# Reshaping a helical minibinder against a PaaI family thioesterase

The binder covers a largely nonpolar surface of the PaaI family thioesterase from Rhizobium sp. TH135, running from an N-terminal loop across a helix to neighbouring strands and the C-terminus. It is a 67-residue minibinder with two helices.

Target sequence: MADLLPFELQPPILGQITLTASPTDDFHNLVGTVHGGWIMTMLDTAMALAAQTTLAAGEACMSHETSAKFVKPVRSNAGPVTITGRVISRGRSLITLDGQVQDQNGKLLAHGTSTCVVMAV

Starting binder: SDKQELLLELLLIFQAMQRAMRFFARLMKRAGGGDEEDEEEVKEALQAIQRMQREFQEMFQEFVEAD

Backbone model:
């Protein structure tokens, strides 16, 4: 049996990723609000995957810095959230990204930024 | 659906690459000492990343065909 993923990936486009997730039945939600680590993981995943879509054959990237700002609590039973990751710029060796977590009504719950370093592989 | 399976495969390869990249980063911190075992592990990790990157790009191209 395949492992269950905590989110679903929407069809990606170059430099832009959309994930959907329902923060229910996650063991991180013991007190009714979603653990900040889960939110940070979702943002980092969306941004890193967005960076990945811009890499050529023979390139890889490593996250150099990731940060997030938590705007509002994410309730564990509030329904699905949308996590987006977007490449802001891609230079020769550095990719700059932002991301957001939004509720069903488009209300911002969290946002973040990340940088990734491109390396030859 | 076939599309959903492809999306899942893409995500699984990405997650495997993320794990491999983290492992590679840890190896690079240790490898400064010139240990042959560390150097071989670095080479193996890099080769795994290269293979997964090719697989990722091949699968991703189905979603972003020529504009």
């Amino acid at each position: 049996m395949a492992d269950l993923l905590p989110f679903e990936l929407q069809p990606p486009i170059l430099g832009q990723i959309t994930l959907t997730a329902s923060p229910t039945d996650d063991f991180h939600n013991l007190v009714g609000t979603v653990h900040g680590g889960w939110i940070m993981t979702m943002l980092d995943t969306a941004m890193a995957l967005a960076a990945q879509t811009t890499l050529a054959a023979g390139e890889a990237c490593m996250s150099h810095e990731t940060s997030a700002k938590f705007v509002k609590p994410v309730r564990s039973n509030a329904g699905p959230v949308t996590i987006t990751g977007r490449v802001i710029s891609r230079g020769r060796s550095l990719i700059t990204l932002d991301g957001q977590v939004q509720d069903q009504n488009g209300k911002l719950l969290a946002h973040g930024t990340s940088t990734c370093v491109v390396m030859a592989v | 659906s076939d599309k959903q399976e492809l999306l899942l495969e893409l995500l699984l390869i990405f997650q495997a690459m993320q794990r491999a990249m983290r492992f590679f980063a840890r190896l690079m911190k240790r490898a400064g000492g010139g240990d042959e075992e560390d150097e071989e592990e670095v080479k193996e990790a890099l080769q795994a990343i290269q293979r997964m990157q090719r697989e990722f790009q091949e699968m991703f191209q189905e979603f972003v065909e020529a504009d």

At the start, the binder's first helix lays leucines along the target's N-terminal loop, Phe14 against the target helix, and Met21 and Phe24 against the strands. Its second helix runs back from target Val121 to target Pro12. Below, target residues are always marked as such, and all others belong to the binder.

Every structure and every change in binding described here comes from computer prediction, with nothing measured at the bench. Each design is built on the best design so far and compared with it.

## Asparagine in place of Met17, lysine in place of Glu36

Problem: What follows from a polar side chain in the first helix and a charge reversal in the second?

Solution: The pair is predicted to be damaging and is dropped. Met17 rests against target Gln52, whereas Glu36 has no lasting contact. The variant cannot be placed reliably, so the loss of methionine's long, flexible packing surface is only a possible cause.

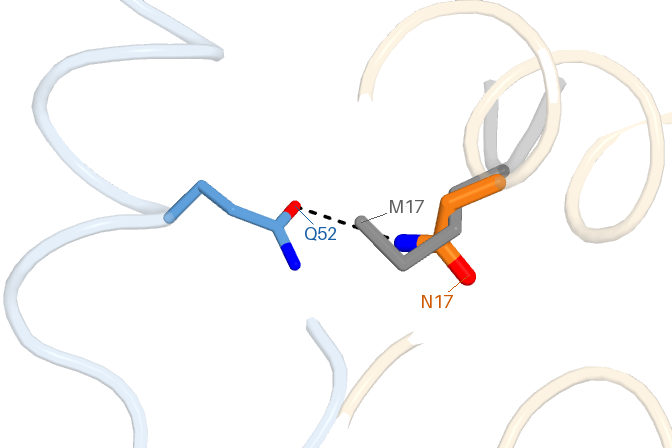
Asparagine in place of Met17 near target Gln52, with the old side chain gray, the new one orange and target residues blue. In every panel, a dashed line is a polar contact in that particular model; the discussion ignores those that don't recur across predictions.

## Tryptophan in place of Leu10 and Phe56

Problem: How does the binder fare with the largest aromatic side chain on each helix?

Solution: The prediction is severely damaging, with no dependable arrangement of the complex. In the starting design, which stays, Leu10 meets target Pro12 and Phe56 fits against target Leu49, Gln52 and Thr53. One or both sites may lack room for an indole ring.

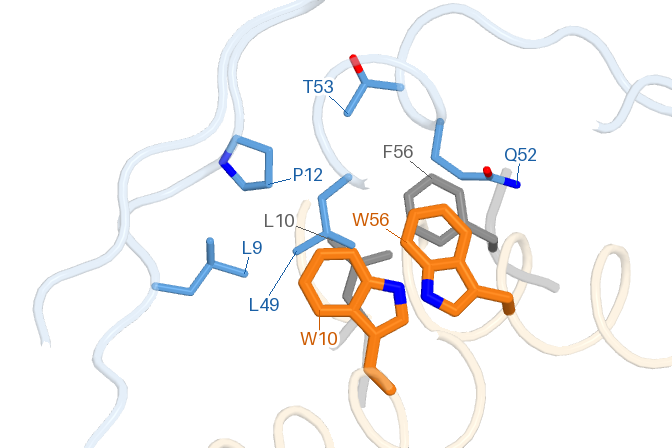
Tryptophan in place of Leu10 and Phe56, with target Pro12, Leu49, Gln52 and Thr53.

## Histidine in place of Phe14, tyrosine in place of Gln50

Problem: What do two rings with polar groups do here?

Solution: They are predicted to be highly damaging and are discarded; the binder's position becomes uncertain. Phe14 normally covers target Ala48, Leu49 and Gln52, while Gln50 hydrogen-bonds to the backbone of target Val121. Histidine may be too polar for the first patch, although tyrosine could share the blame.

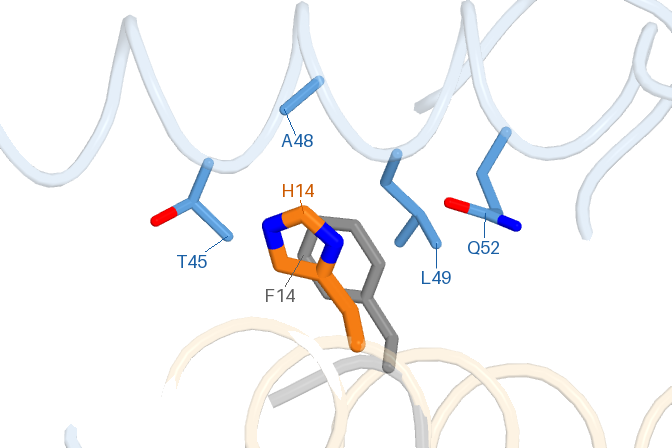
Histidine in place of Phe14, overlaid on the earlier design's pose, with target Ala48, Leu49 and Gln52.

## Phenylalanine in place of Leu10, lysine in place of Phe63

Problem: Suppose one helix gains a ring while the other trades one for a charge?

Solution: Heavy damage is predicted, so the starting design stands. Both original residues lie against target Pro12, and no trustworthy complex emerges without them. Extra bulk on one side of this proline, or charge on the other, may spoil its nonpolar enclosure.

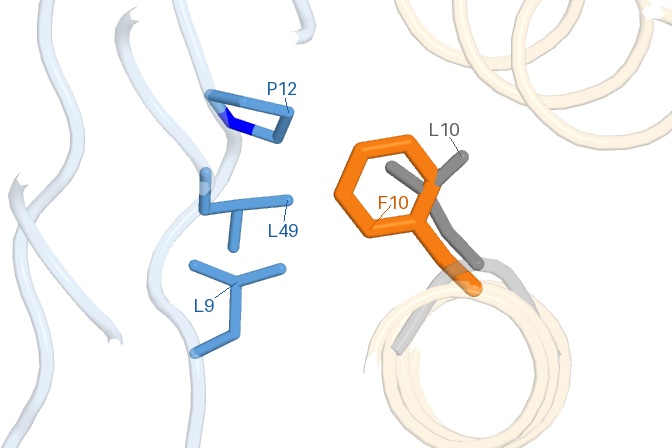
Phenylalanine in place of Leu10, with target Leu9, Pro12 and Leu49.

## Phenylalanine in place of Gln15, arginine in place of Gln18

Problem: What happens when two first-helix glutamines become an aromatic and a basic residue?

Solution: The change is predicted to be advantageous, and both substitutions carry forward. The glutamines only graze the target. Phe15 now packs against target Phe7 and Thr45, and Arg18 reaches the carboxylate of target Asp44 to form a salt bridge. Together these gains apparently outweigh some packing lost by Leu7 and Leu11 on the target's N-terminal loop.

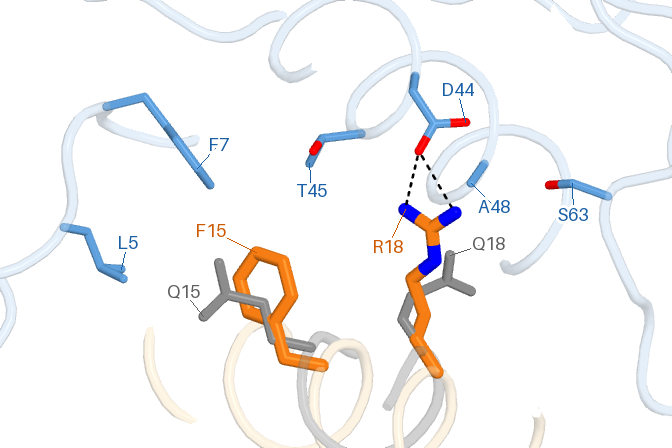
Phenylalanine in place of Gln15 and arginine in place of Gln18, with target Phe7, Asp44 and Thr45.

## Histidine in place of Met17 and Arg18

Problem: How do adjacent histidines compare with two long, flexible side chains?

Solution: They are predicted to be damaging and are not kept. His17 still meets target Gln52, but His18 loses the salt bridge to target Asp44 and finds no stable partner. Shorter and mostly uncharged, histidine is probably a poor substitute for arginine here.

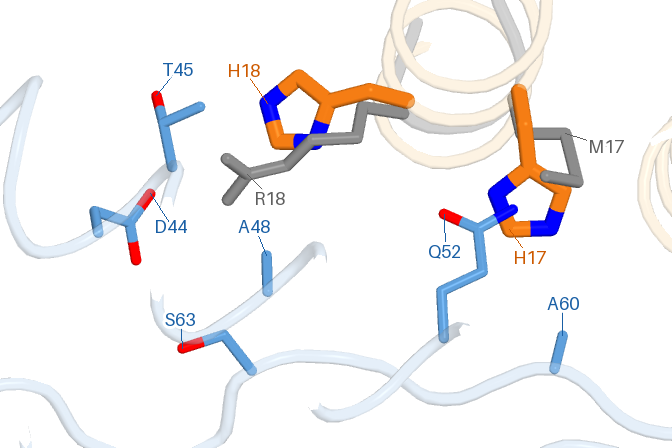
Histidine in place of Met17 and Arg18, with target Asp44 and Gln52.

## Valine in place of Met21, asparagine in place of Gln57, tyrosine in place of Phe63, leucine in place of Val64

Problem: What is the net effect of shortening two side chains and enlarging two others?

Solution: The set is predicted to be tolerated, without a gain that would carry it forward. Val21 keeps target Met62 but loses target Ala60. Asn57 preserves the hydrogen bond to the backbone of target Leu55, Tyr63 still covers target Pro11 and Pro12, and Leu64 merely brushes the latter. Similar chemistry seems to preserve similar contacts.

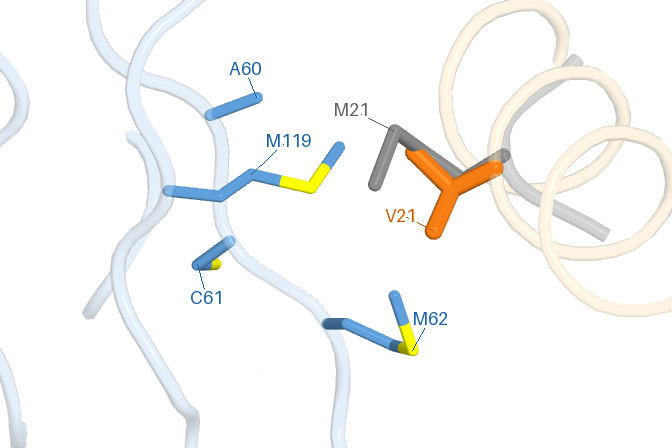
Valine in place of Met21, with target Ala60 and Met62.

## Tyrosine in place of Phe15, isoleucine in place of Gln50

Problem: What if the first helix gains a hydroxyl and the second exchanges an amide for a branched hydrocarbon?

Solution: This design is set aside, as the pair is predicted to be damaging. Tyr15 holds target Phe7 but loses target Thr45. Ile50 touches target Gly58, Glu59, Ala60 and Val121, yet cannot make glutamine's hydrogen bond to the target backbone. That lost bond may matter, though contacts also shift at Met21 and Gln53.

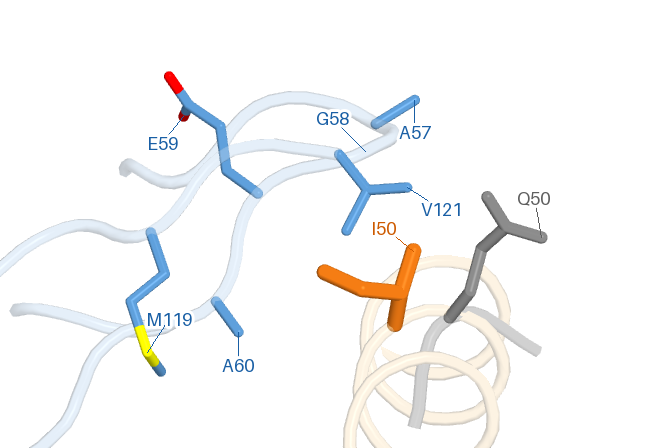
Isoleucine in place of Gln50, with target Gly58, Glu59, Ala60 and Val121.

## Phenylalanine in place of Leu8, tyrosine in place of Met17

Problem: How does the first helix respond to two more aromatic rings?

Solution: They are predicted to be tolerated, and the best design so far is unchanged. Phe8 adds target Leu5 to the existing contact with target Ala2. Tyr17 keeps target Gln52, reaches target Ala60 and hydrogen-bonds to the backbone of target Cys61. The contacts do not explain why no benefit follows.

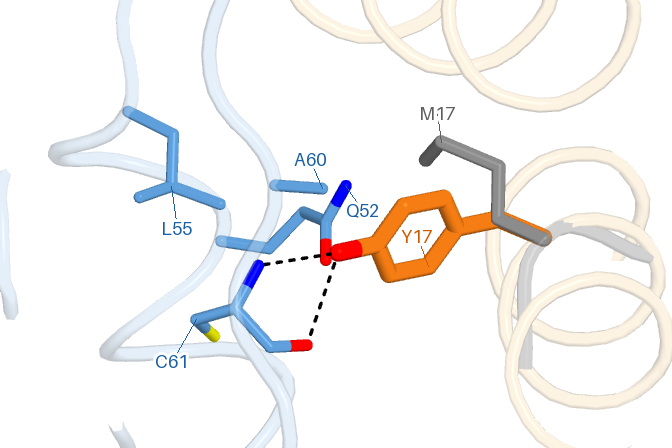
Tyrosine in place of Met17, with target Gln52, Ala60 and Cys61.

## Lysine in place of Leu46, alanine in place of Glu65

Problem: What comes of making the second helix more positive?

Solution: An advantage is predicted, and both substitutions are kept. Leu46 only skims target Met119 and Val121, whereas Lys46 settles against that valine. Position 65 has no steady contact before or after. Packing by lysine's long hydrocarbon stem or the altered overall charge could contribute, but the two substitutions are not separated.

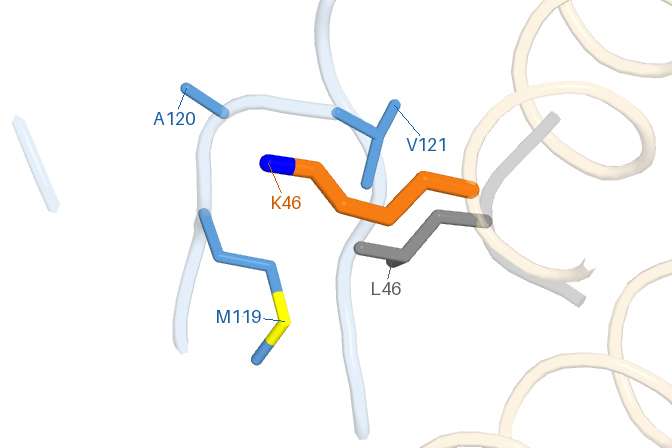
Lysine in place of Leu46, with target Met119 and Val121.

## Glutamine in place of Met21, arginine in place of Lys46, valine in place of Phe56, tryptophan in place of Phe60

Problem: What if one phenylalanine shrinks and another grows, alongside two exchanges of flexible side chains?

Solution: The combination is predicted to be very damaging and is rejected, with no reliable placement of the binder. Beforehand, Met21 covers the target strands, Lys46 meets target Val121, Phe56 sits on the target helix, and Phe60 nestles among target Pro12, Ile13, Leu14 and Thr53. Valine may leave a gap while tryptophan crowds its site, but no single cause is established.

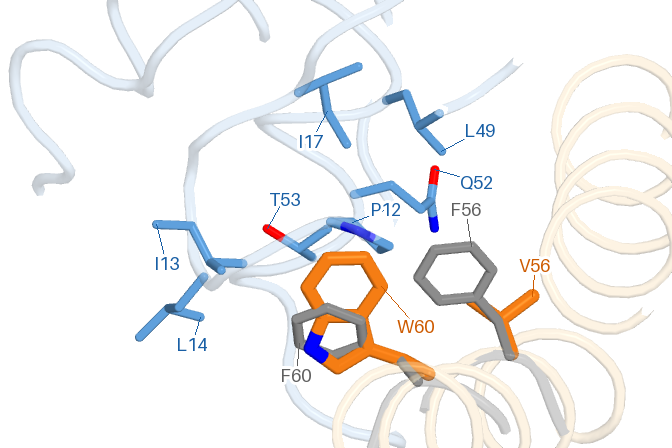
Valine in place of Phe56 and tryptophan in place of Phe60, overlaid on the earlier design's pose, with target Pro12, Leu14, Leu49 and Thr53.

## Asparagine in place of Leu8, glutamate in place of Leu11, isoleucine in place of Phe15, arginine in place of Gln50

Problem: How does a more polar first helix fare with an added arginine on the second?

Solution: These substitutions are predicted to be damaging, and none is retained. Asn8 loses leucine's faint contacts, and Ile15 keeps target Phe7 but not target Thr45. Glu11 hydrogen-bonds to the backbone of target Leu9, yet sets a charge against nonpolar target Phe7 and Leu9, a plausible cost. Arg50 preserves the bond to target Val121.

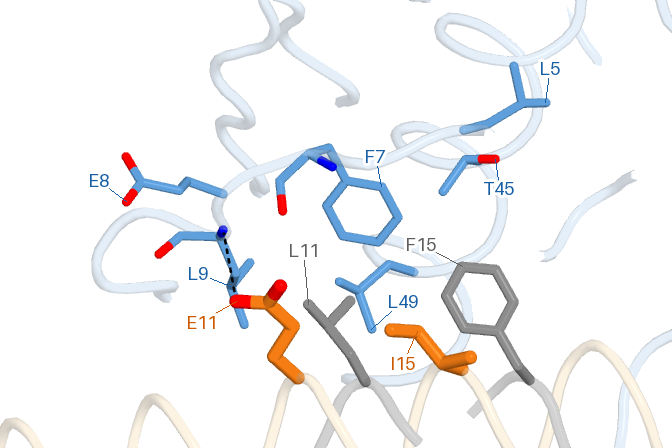
Glutamate in place of Leu11 and isoleucine in place of Phe15, with target Phe7, Leu9 and Thr45.

## Serine in place of Phe14, asparagine in place of Gln57

Problem: What results from a smaller side chain on each helix?

Solution: The result is predicted to be strongly damaging and is not carried forward. Ser14 hydrogen-bonds to target Gln52 but gives up the ring's packing on target Ala48 and Leu49, and neighbouring Phe15 loses its contacts too. Asn57 keeps the backbone bond to target Leu55 while losing that to target Gln52. Since Asn57 appears in an earlier tolerated design, the missing ring is the likelier cause.

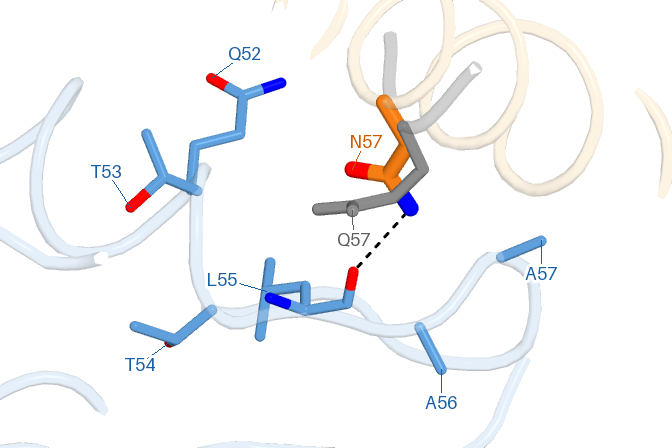
Asparagine in place of Gln57, with target Gln52 and Leu55.

## Glutamine in place of Phe15, asparagine in place of Gln50

Problem: What happens if position 15 returns to its starting residue while the amide at 50 shortens?

Solution: The pair is predicted to be tolerated, though it is not adopted. Gln15 only grazes target Leu5 and Phe7, while Asn50 maintains the backbone bond to target Val121. Phe15's packing thus looks dispensable here, hinting that Arg18 matters more in their earlier joint gain.

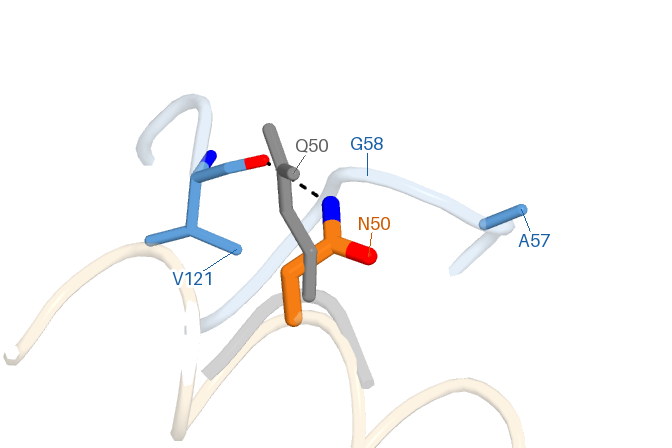
Asparagine in place of Gln50, with target Ala57, Gly58 and Val121.

## Glutamate in place of Leu12, arginine in place of Gln50, asparagine in place of Gln57, glutamine in place of Asp67

Problem: Where does redistributing charge and shortening an amide leave the binder?

Solution: The set is predicted to be advantageous and becomes the best design so far. Arg50 keeps the backbone bond to target Val121 and extends its packing to target Ala57 and Gly58. Asn57 again bonds to target Leu55 alone. Glu12 and Gln67 gain fleeting contacts with the target's N-terminal loop. Arginine's reach may help, but it also occurs in a damaging combination, so credit belongs to the group.

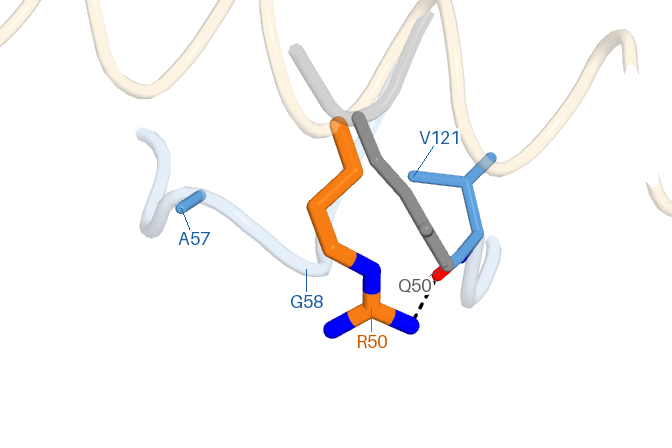
Arginine in place of Gln50, with target Ala57, Gly58 and Val121.

## Aspartate in place of Leu8, isoleucine in place of Glu12

Problem: What if the negative charge moves one helical turn toward the binder's N-terminus?

Solution: The move is predicted to be tolerated and is not kept. Asp8 still touches target Ala2, despite lying near the like charge of target Asp3, and Ile12 loses the light contact with target Met1 and Ala2. This edge of the interface appears permissive.

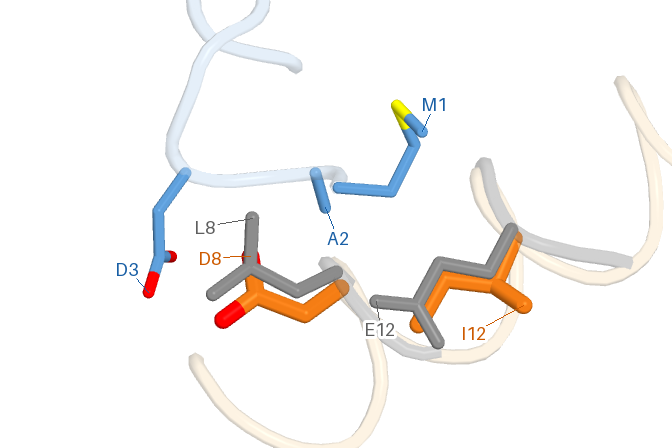
Aspartate in place of Leu8 and isoleucine in place of Glu12, with target Met1, Ala2 and Asp3.

## What this target asks of a binder

The best design overall carries Glu12, Phe15, Arg18, Lys46, Arg50, Asn57, Ala65 and Gln67. Its predicted binding is far better than that of the starting design, and its interface is modelled with confidence.

Final binder: SDKQELLLELLEIFFAMRRAMRFFARLMKRAGGGDEEDEEEVKEAKQAIRRMQREFNEMFQEFVAAQ

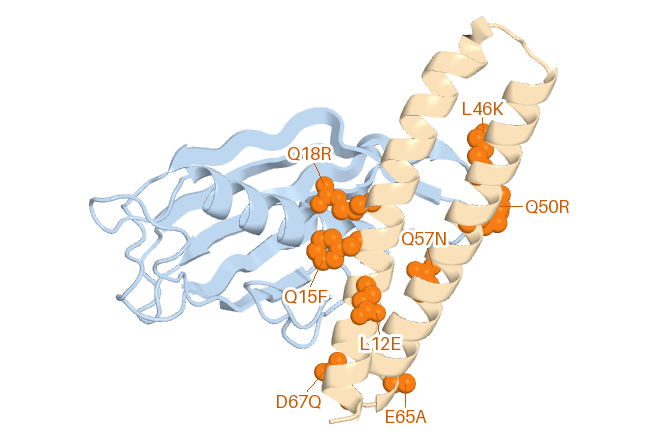
The final complex, with the target pale blue, the binder pale orange and side chains that differ from the start as orange spheres.

The predictions favor a nonpolar centre, with Phe14 and Phe56 on the target helix around Leu49 and Gln52, and Phe60 and an aromatic residue at 63 around target Pro12. Leu11 covers the target's N-terminal loop, and a nonpolar residue at 21 meets target Met62.

Around that centre, they favor arginine at 18 for target Asp44, a hydrogen-bond donor such as arginine or an amide at 50 for the backbone of target Val121, and an amide at 57 for the backbone of target Leu55. Lysine suits position 46, while positions 8, 12 and 15 allow some variety.

Designs fare worse in prediction when they make position 14 polar, put charge at 11 or 63, enlarge Leu10, or resize Phe56 and Phe60. Each warning rests on substitutions made in combination, so the share of any single residue remains an inference.